# A nanobody interface on a RelE/StbE family toxin

The starting design is a 124-residue nanobody that meets its target with all three binding loops, CDR1, CDR2 and CDR3. The target is a RelE/StbE family mRNA interferase toxin from a type II toxin-antitoxin system of Methanomicrobiales.

Starting nanobody: EVQLVESGGGVVQPGGSLRLSCAASGFFFSIYMMYWYRQAAGIERELIASISSGGSTYYADSVKGRFTISRDNSENTMYLQMNSLRAEDTGLYYCVKVNTLGDEPSPDEEDLHWGQGTLVTVSS

Target toxin: MTKIEIKRDVERYLEKNLSIAEDIIDKIKKCLGEYLFVNINSCNKHELKGNCKGFWRLHVPHDHVVIYVIEGAEPNRYAAVLKIMTEKKYHNWLKSC

Modelled complex:
């Protein structure tokens, strides 16, 4: 499993939302640790466009989305999770891209 | 702010036992792999035990069978039970956190956050 960086704001959000945190962390570990560069159906990942190019989004349980970037150099690239939000908030945030 | 506060160090005779605790704050404790390192005088820091978020453990050969690492995620606390202590176990014991998610028993030094240490002295 490749390493995954989680930004403090994301950690704080999950700590304040413990009822959903385990499911979301499990999805992050699967999709960004085990399957970062492999397309699998259960990992709904997509690179953003326009002014947000270079950012990626992953749909996670409980109607949430995480925003991440790929950091590091070959062969040791990894995901850094920068933001987490509800899908409703993500839709609004995406407009600023 | 990440804080790691070790306690439970002290002076003990050979063959004795101590239990170290590490109180963690400032991060989501339950999702990170945690570590115990020790440093004897004049020697490099040595990784002696690690525990994953799911409870999987690793031990250095020098402590295997004598030391037990554990964690209580509800209390944000990690423990090291040290039994059958010997003079060579004397040193400063550090609670250590890695800054990334992963299952590496031996993490990169640049990814570590260190506590201040608790002193263990095994003396006859």
């Amino acid at each position: 499993m490749t390493k995954i960086e989680i930004k403090r704001d994301v950690e704080r959000y999950l700590e304040k939302n413990l009822s959903i945190a385990e499911d979301i962390i499990d999805k992050i570990k699967k999709c960004l640790g085990e399957y970062l560069f492999v397309n699998i159906n259960s990992c709904n990942k997509h690179e953003l466009k326009g002014n947000c190019k270079g950012f990626w989004r992953l749909h996670v349980p409980h109607d949430h989305v995480v925003i991440y970037v790929i950091e590091g150099a070959e062969p040791n690239r990894y995901a850094a999770v920068l933001k987490i939000m509800t899908e409703k908030k993500y839709h609004n945030w995406l407009k600023s891209c | 702010e990440v804080q790691l506060v070790e306690s439970g160090g002290g002076v003990v005779q050979p063959g004795g036992s101590l239990r170290l605790s590490c109180a963690a704050s400032g991060f989501f404790f339950s999702i990170y792999m945690m570590y115990w390192y020790r440093q004897a005088a004049g020697i490099e820091r040595e990784l002696i035990a690690s525990i994953s978020s799911g409870g999987s453990t690793y031990y250095a050969d020098s402590v295997k069978g004598r030391f037990t690492i554990s964690r209580d995620n509800s209390e944000n606390t990690m423990y090291l039970q040290m039994n059958s202590l010997r003079a060579e176990d004397t040193g400063l014991y550090y609670c250590v956190k890695v800054n990334t998610l992963g299952d590496e028993p031996s993490p990169d030094e640049e990814d570590l956050h260190w506590g201040q240490g608790t002193l263990v002295t095994v003396s006859s």

Numbering runs sequentially along each chain, not by an antibody scheme. In CDR1, Phe28 lies against target residues Glu11, Leu14, Glu15, Leu18 and Ala21, all in helices, while Tyr32 hydrogen-bonds to the same Glu11. In CDR2, Ser53 hydrogen-bonds to target Lys29. CDR3 meets the target's N-terminal segment through Thr100, Leu101 and Asp111.

Every structure and effect on binding described here is computed, not measured. Each variant adds mutations to the best nanobody so far, called the template.

## CDR1 and the center of CDR3

What do G26Y and L101V do together? Predicted affinity falls. The backbone of binder Gly26 hydrogen-bonds to target Arg8, whereas Tyr26 only grazes it. Binder Val101 keeps leucine's backbone bond to target Ile4 and its contacts with Ile6 and Lys29. The lost bond may matter, but so may the shorter side chain.

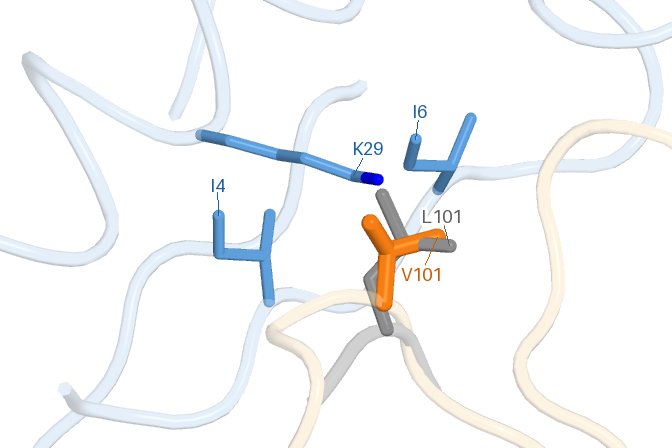
L101V beside target Ile4, Ile6 and Lys29, with the old side chain gray, the new one orange and target residues blue. Here and below, any dashes link polar atoms that lie close in one sampled model; the text follows the consensus of the predictions, so the two can differ.

How does F28N fare? The calculation strongly disfavors it and cannot place the variant reliably. Small, polar asparagine is probably a poor substitute for a ring that covers the nonpolar side chains of target Leu14, Leu18 and Ala21.

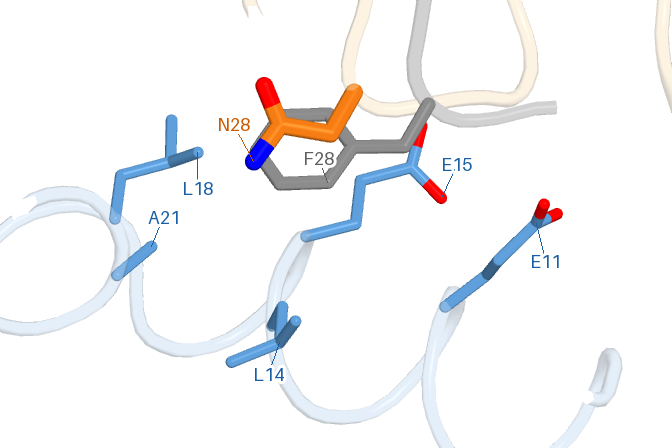
F28N with target Glu11, Leu14, Glu15, Leu18 and Ala21.

What about G26A, Y32F and T100R? They bring a large predicted loss, with no dependable binding geometry. Y32F removes the hydroxyl that bonds to target Glu11, and T100R adds a positive charge where threonine touches target Lys3. Either could hurt, and a role for G26A cannot be excluded.

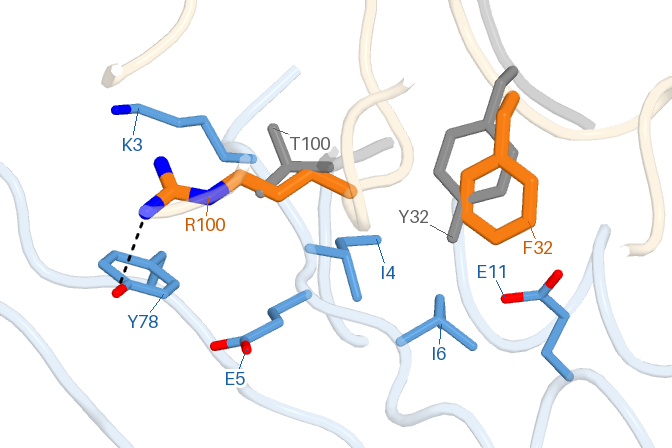
T100R and Y32F with target Lys3, Ile4, Glu5, Ile6, Glu11 and Tyr78.

What happens when F28Y is paired with G102V? Predicted affinity rises, and this variant becomes the template. Binder Tyr28 covers the same patch as phenylalanine and keeps the backbone bond to target Glu11. Where binder Gly102 only brushes target Met1, valine rests against target Lys3. That added packing is a plausible cause, though the two mutations are not tested apart.

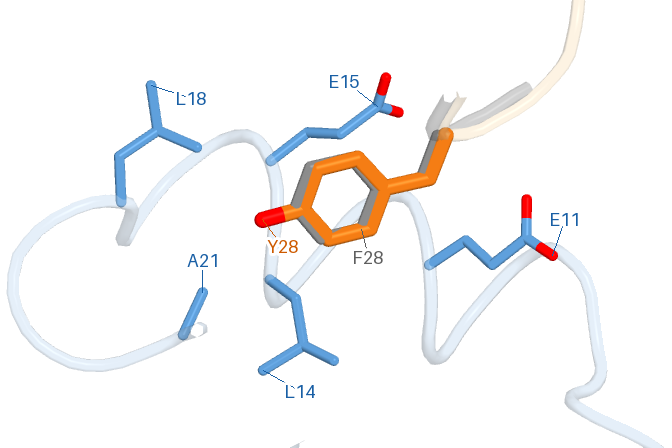
F28Y with target Glu11, Leu14, Glu15, Leu18 and Ala21.

## Along CDR3 and the loop facing the target's helices

What is the effect of P107T? The variant outperforms the template in silico and replaces it. Neither proline nor threonine makes lasting contact with the target from this CDR3 position, so the contacts do not explain the gain. Releasing proline's backbone constraint might help the loop settle.

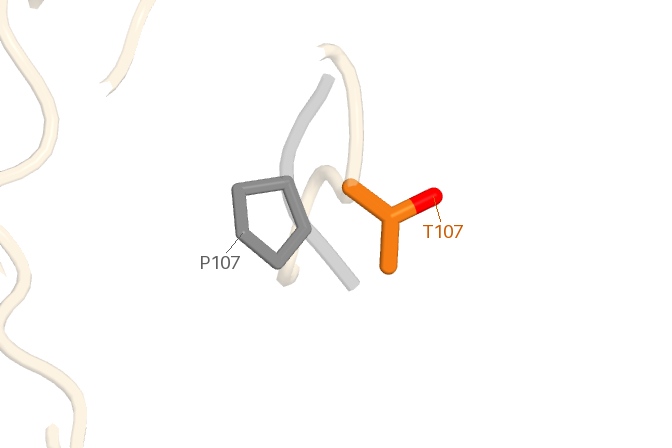
P107T, with no target residue near enough to be drawn.

How do F27Q and T100V compare with this template? The modelled interface deteriorates sharply. Binder Val100 keeps threonine's contacts, while Gln27 retains only a light touch on target Glu15, losing those on Arg8 and Glu11. The backbone bonds from binder Gly26 and Tyr28 disappear, and Tyr28 leaves target Leu14. A new salt bridge from binder Glu110 to target Lys3 does not compensate. The pattern suggests that Phe27 helps hold CDR1 in shape.

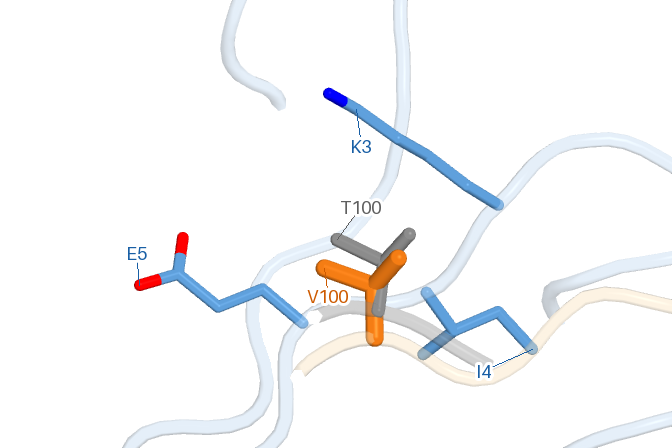
T100V with target Lys3, Ile4 and Glu5.

What follows from I31V with D111F? Predicted affinity falls steeply, and the nanobody's position becomes uncertain. I31V shortens the side chain that meets target Ile25, and D111F removes the charge that pairs with target Lys3. The cost could come from either or both.

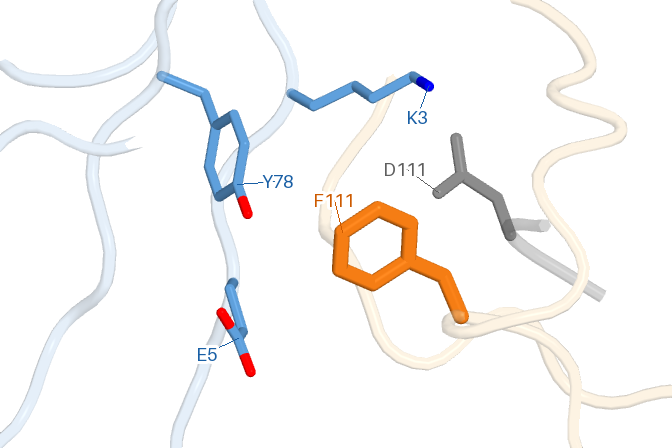
D111F with target Lys3, Glu5 and Tyr78.

And G26D, F27Y and L101Y combined? This variant underperforms badly in silico and finds no convincing fit. Tyrosine may be too bulky for the space binder Leu101 occupies by target Ile6 and Lys29, but the two CDR1 mutations could also be responsible.

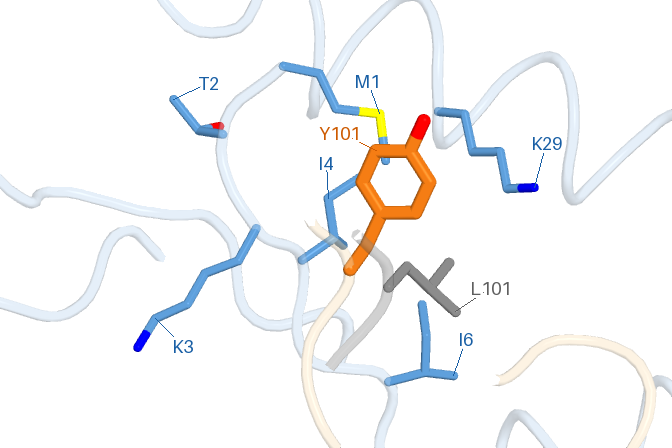
L101Y, overlaid on the earlier design's pose, with target Met1 to Ile4, Ile6 and Lys29.

What does Y28N do to the template? The result is a large predicted loss, again without a reliable placement. Asparagine has now replaced both phenylalanine and tyrosine as a single mutation, which supports the idea that the patch around target Leu14 and Leu18 needs a broad nonpolar face.

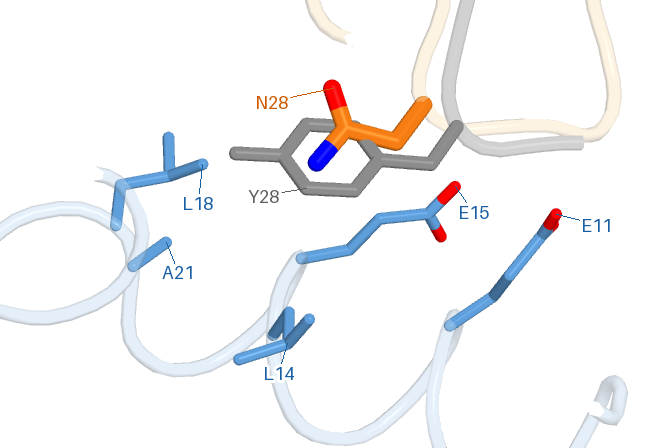
Y28N with target Glu11, Leu14, Glu15, Leu18 and Ala21.

## The rim and the central contacts

How does the calculation treat G26E? Predicted affinity is about unchanged, and the template stays. Binder Glu26 makes the same hydrogen bond to target Arg8 as glycine, since that bond uses the backbone. Despite their opposite charges, the side chains form no salt bridge in the model.

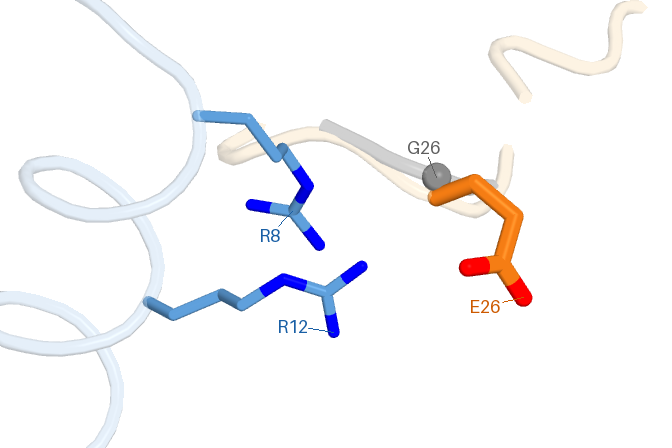
G26E with target Arg8 and Arg12.

What comes of N99D with T107E? The calculation has no real preference, so neither is carried forward. Both binder positions lack persistent target contacts before and after, which presumably leaves the new negative charges without partners.

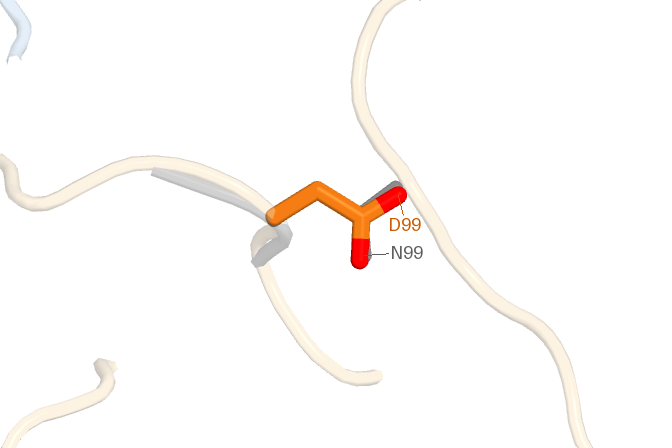
N99D, with no target residue close enough to show.

Where do Y28F, Y58R and T100F lead? The modelled interface improves, and all three enter the template. Binder Phe100 keeps threonine's contacts with target Lys3, Ile4 and Glu5 and also reaches Tyr78, while binder Leu101 gains contact with target Ile25. Binder Phe28, back to its starting identity, keeps tyrosine's contacts, and position 58 has no steady partner either way. The longer reach of the new ring is the most visible explanation, but it is not isolated.

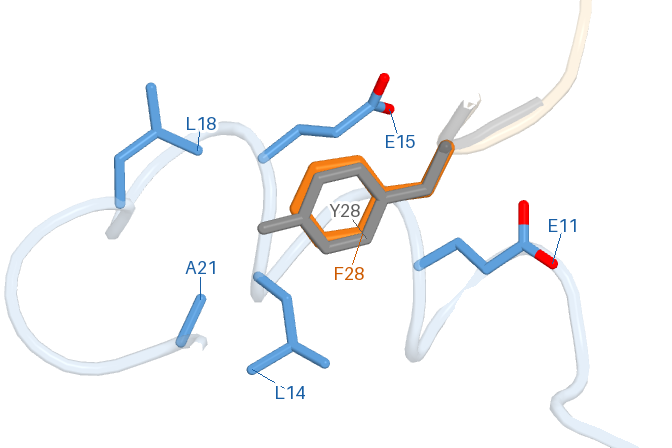
Y28F with target Glu11, Leu14, Glu15, Leu18 and Ala21.

What does F27R do alone? Predicted affinity falls a long way. Binder Phe27 only skims target Glu11 and Glu15, whereas arginine lies against target Arg8, bringing two positive charges together. Binder Phe28 loses both its bond and its packing with target Glu11, and binder Leu101 parts from target Lys29. Repulsion, loss of the ring, or both may unsettle the fit.

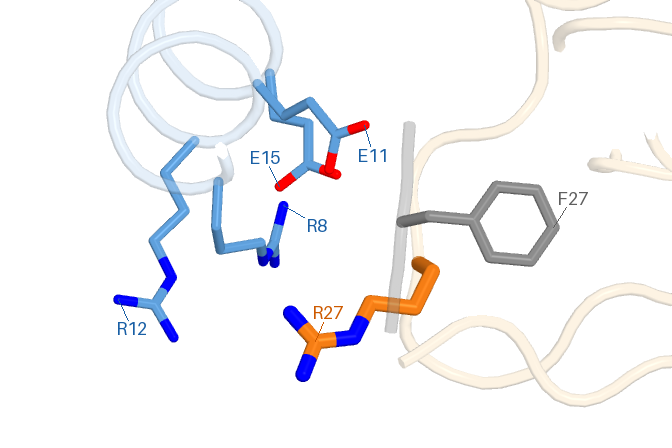
F27R with target Arg8, Glu11, Arg12 and Glu15.

## The target's N-terminal segment and nearby helices

How do F27D and F100I fare together? They are heavily disfavored by the calculation, which gives no trustworthy arrangement. Aspartate could be repelled by target Glu11 and Glu15, and isoleucine may not reach target Tyr78. With two rings removed at once, the effects cannot be separated.

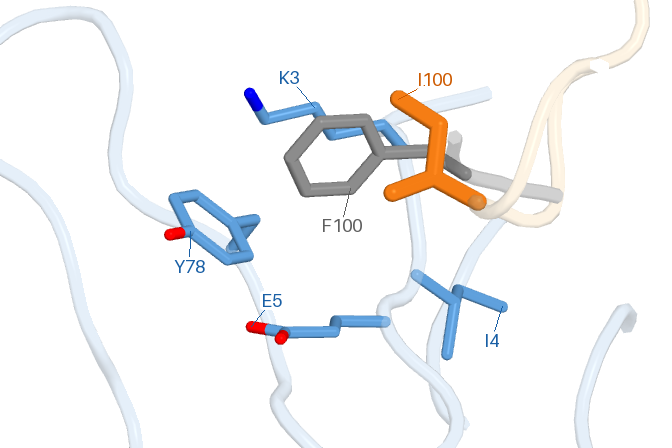
F100I with target Lys3, Ile4, Glu5 and Tyr78.

What is the result of Y32F, F100L and V102T? The modelled interface deteriorates markedly. Binder Phe32 still lies against target Glu11 but lacks the hydroxyl to bond with it. Binder Leu100 misses target Tyr78, and Thr102 trades packing against target Lys3 for a faint touch on Met1. Binder Leu101 also loses target Ile25 and Lys29, so several losses may add up.

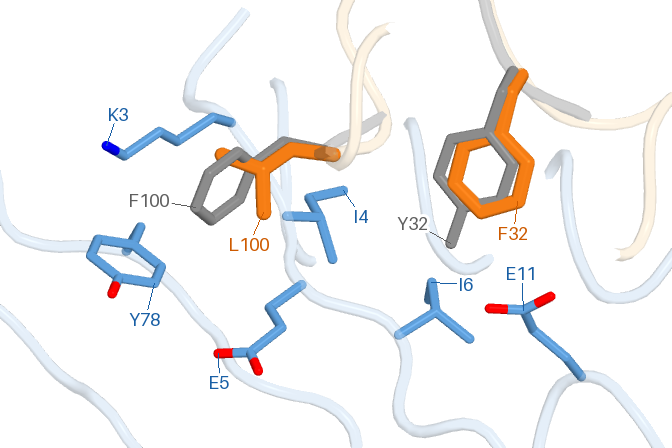
F100L and Y32F with target Lys3, Ile4, Glu5, Ile6, Glu11 and Tyr78.

What about I31M, S53T and D103S? Together they give a large predicted loss. Binder Met31 keeps target Ile25 and adds Ile6 and Glu11, and binder Ser103 meets target Met1 as aspartate does. Binder Thr53, however, loses serine's hydrogen bond to target Lys29. That bond may matter, or methionine may crowd its site: more contacts need not mean a better fit.

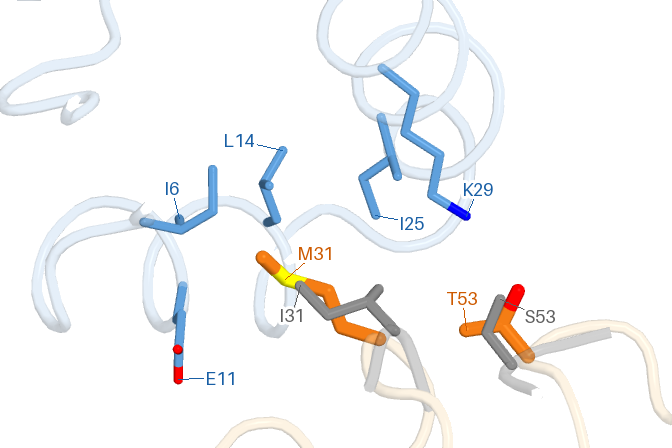
I31M and S53T with target Ile6, Glu11, Leu14, Ile25 and Lys29.

How does G26Q with F100L compare? It underperforms the template by a wide margin in silico. Gly26 only grazes target Arg8 in this template, and glutamine restores the backbone bond, while binder Asp108 gains a salt bridge to target Lys3. Yet binder Leu100 lacks the contact with target Tyr78, and Leu101 loses target Ile25. The lost packing appears to outweigh the polar gains.

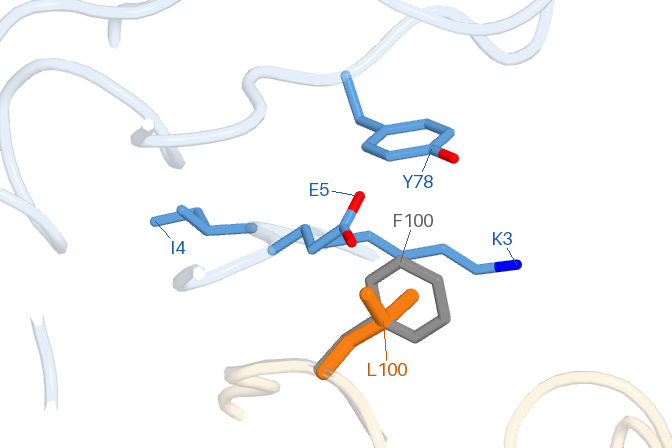
F100L with target Lys3, Ile4, Glu5 and Tyr78.

What if F100L comes with D103L? Predicted affinity falls sharply, and the nanobody shifts on the target. Binder Leu100 only brushes target Lys3 and Ile4, position 103 moves from target Met1 to Thr2, and binder Val102 loses target Lys3. Every variant that replaces Phe100 does much worse in the calculation, though each carries other mutations too.

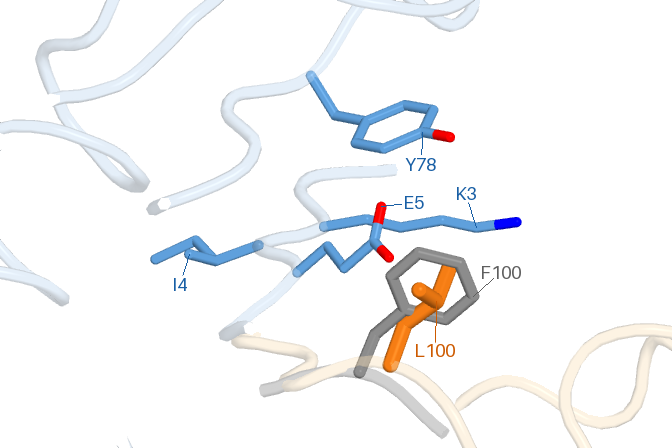
F100L beside target Lys3, Ile4, Glu5 and Tyr78.

## The whole interface

The best design is the template formed by Y28F, Y58R and T100F. It differs from the start by Y58R, T100F, G102V and P107T, with much higher predicted affinity and a confidently modelled interface.

Final nanobody: EVQLVESGGGVVQPGGSLRLSCAASGFFFSIYMMYWYRQAAGIERELIASISSGGSTRYADSVKGRFTISRDNSENTMYLQMNSLRAEDTGLYYCVKVNFLVDEPSTDEEDLHWGQGTLVTVSS

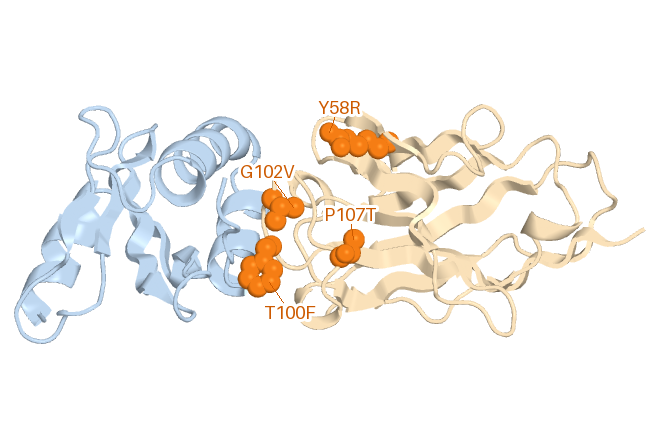
The final complex, with the target pale blue, the binder pale orange and side chains that differ from the start as orange spheres.

Against the target's helices, the predictions favor an aromatic ring at binder position 28, either phenylalanine or tyrosine. The favored designs also keep Phe27 beside it, Ile31 against target Ile25, and the hydroxyls of Tyr32 and Ser53 for target Glu11 and Lys29.

Along the target's N-terminal segment, they favor binder Phe100 reaching target Tyr78, Leu101 pairing its backbone with target Ile4, and nonpolar Val102 and acidic Asp111 around target Lys3. Most of this evidence comes from combined mutations. Threonine is favored over proline at binder position 107, despite making no lasting contact.

The calculation tolerates G26E and the pair N99D and T107E. It argues against asparagine at binder position 28, arginine at 27 next to target Arg8, and combinations that give up the ring at 100 or the polar partners of target Lys3, Glu11 and Lys29.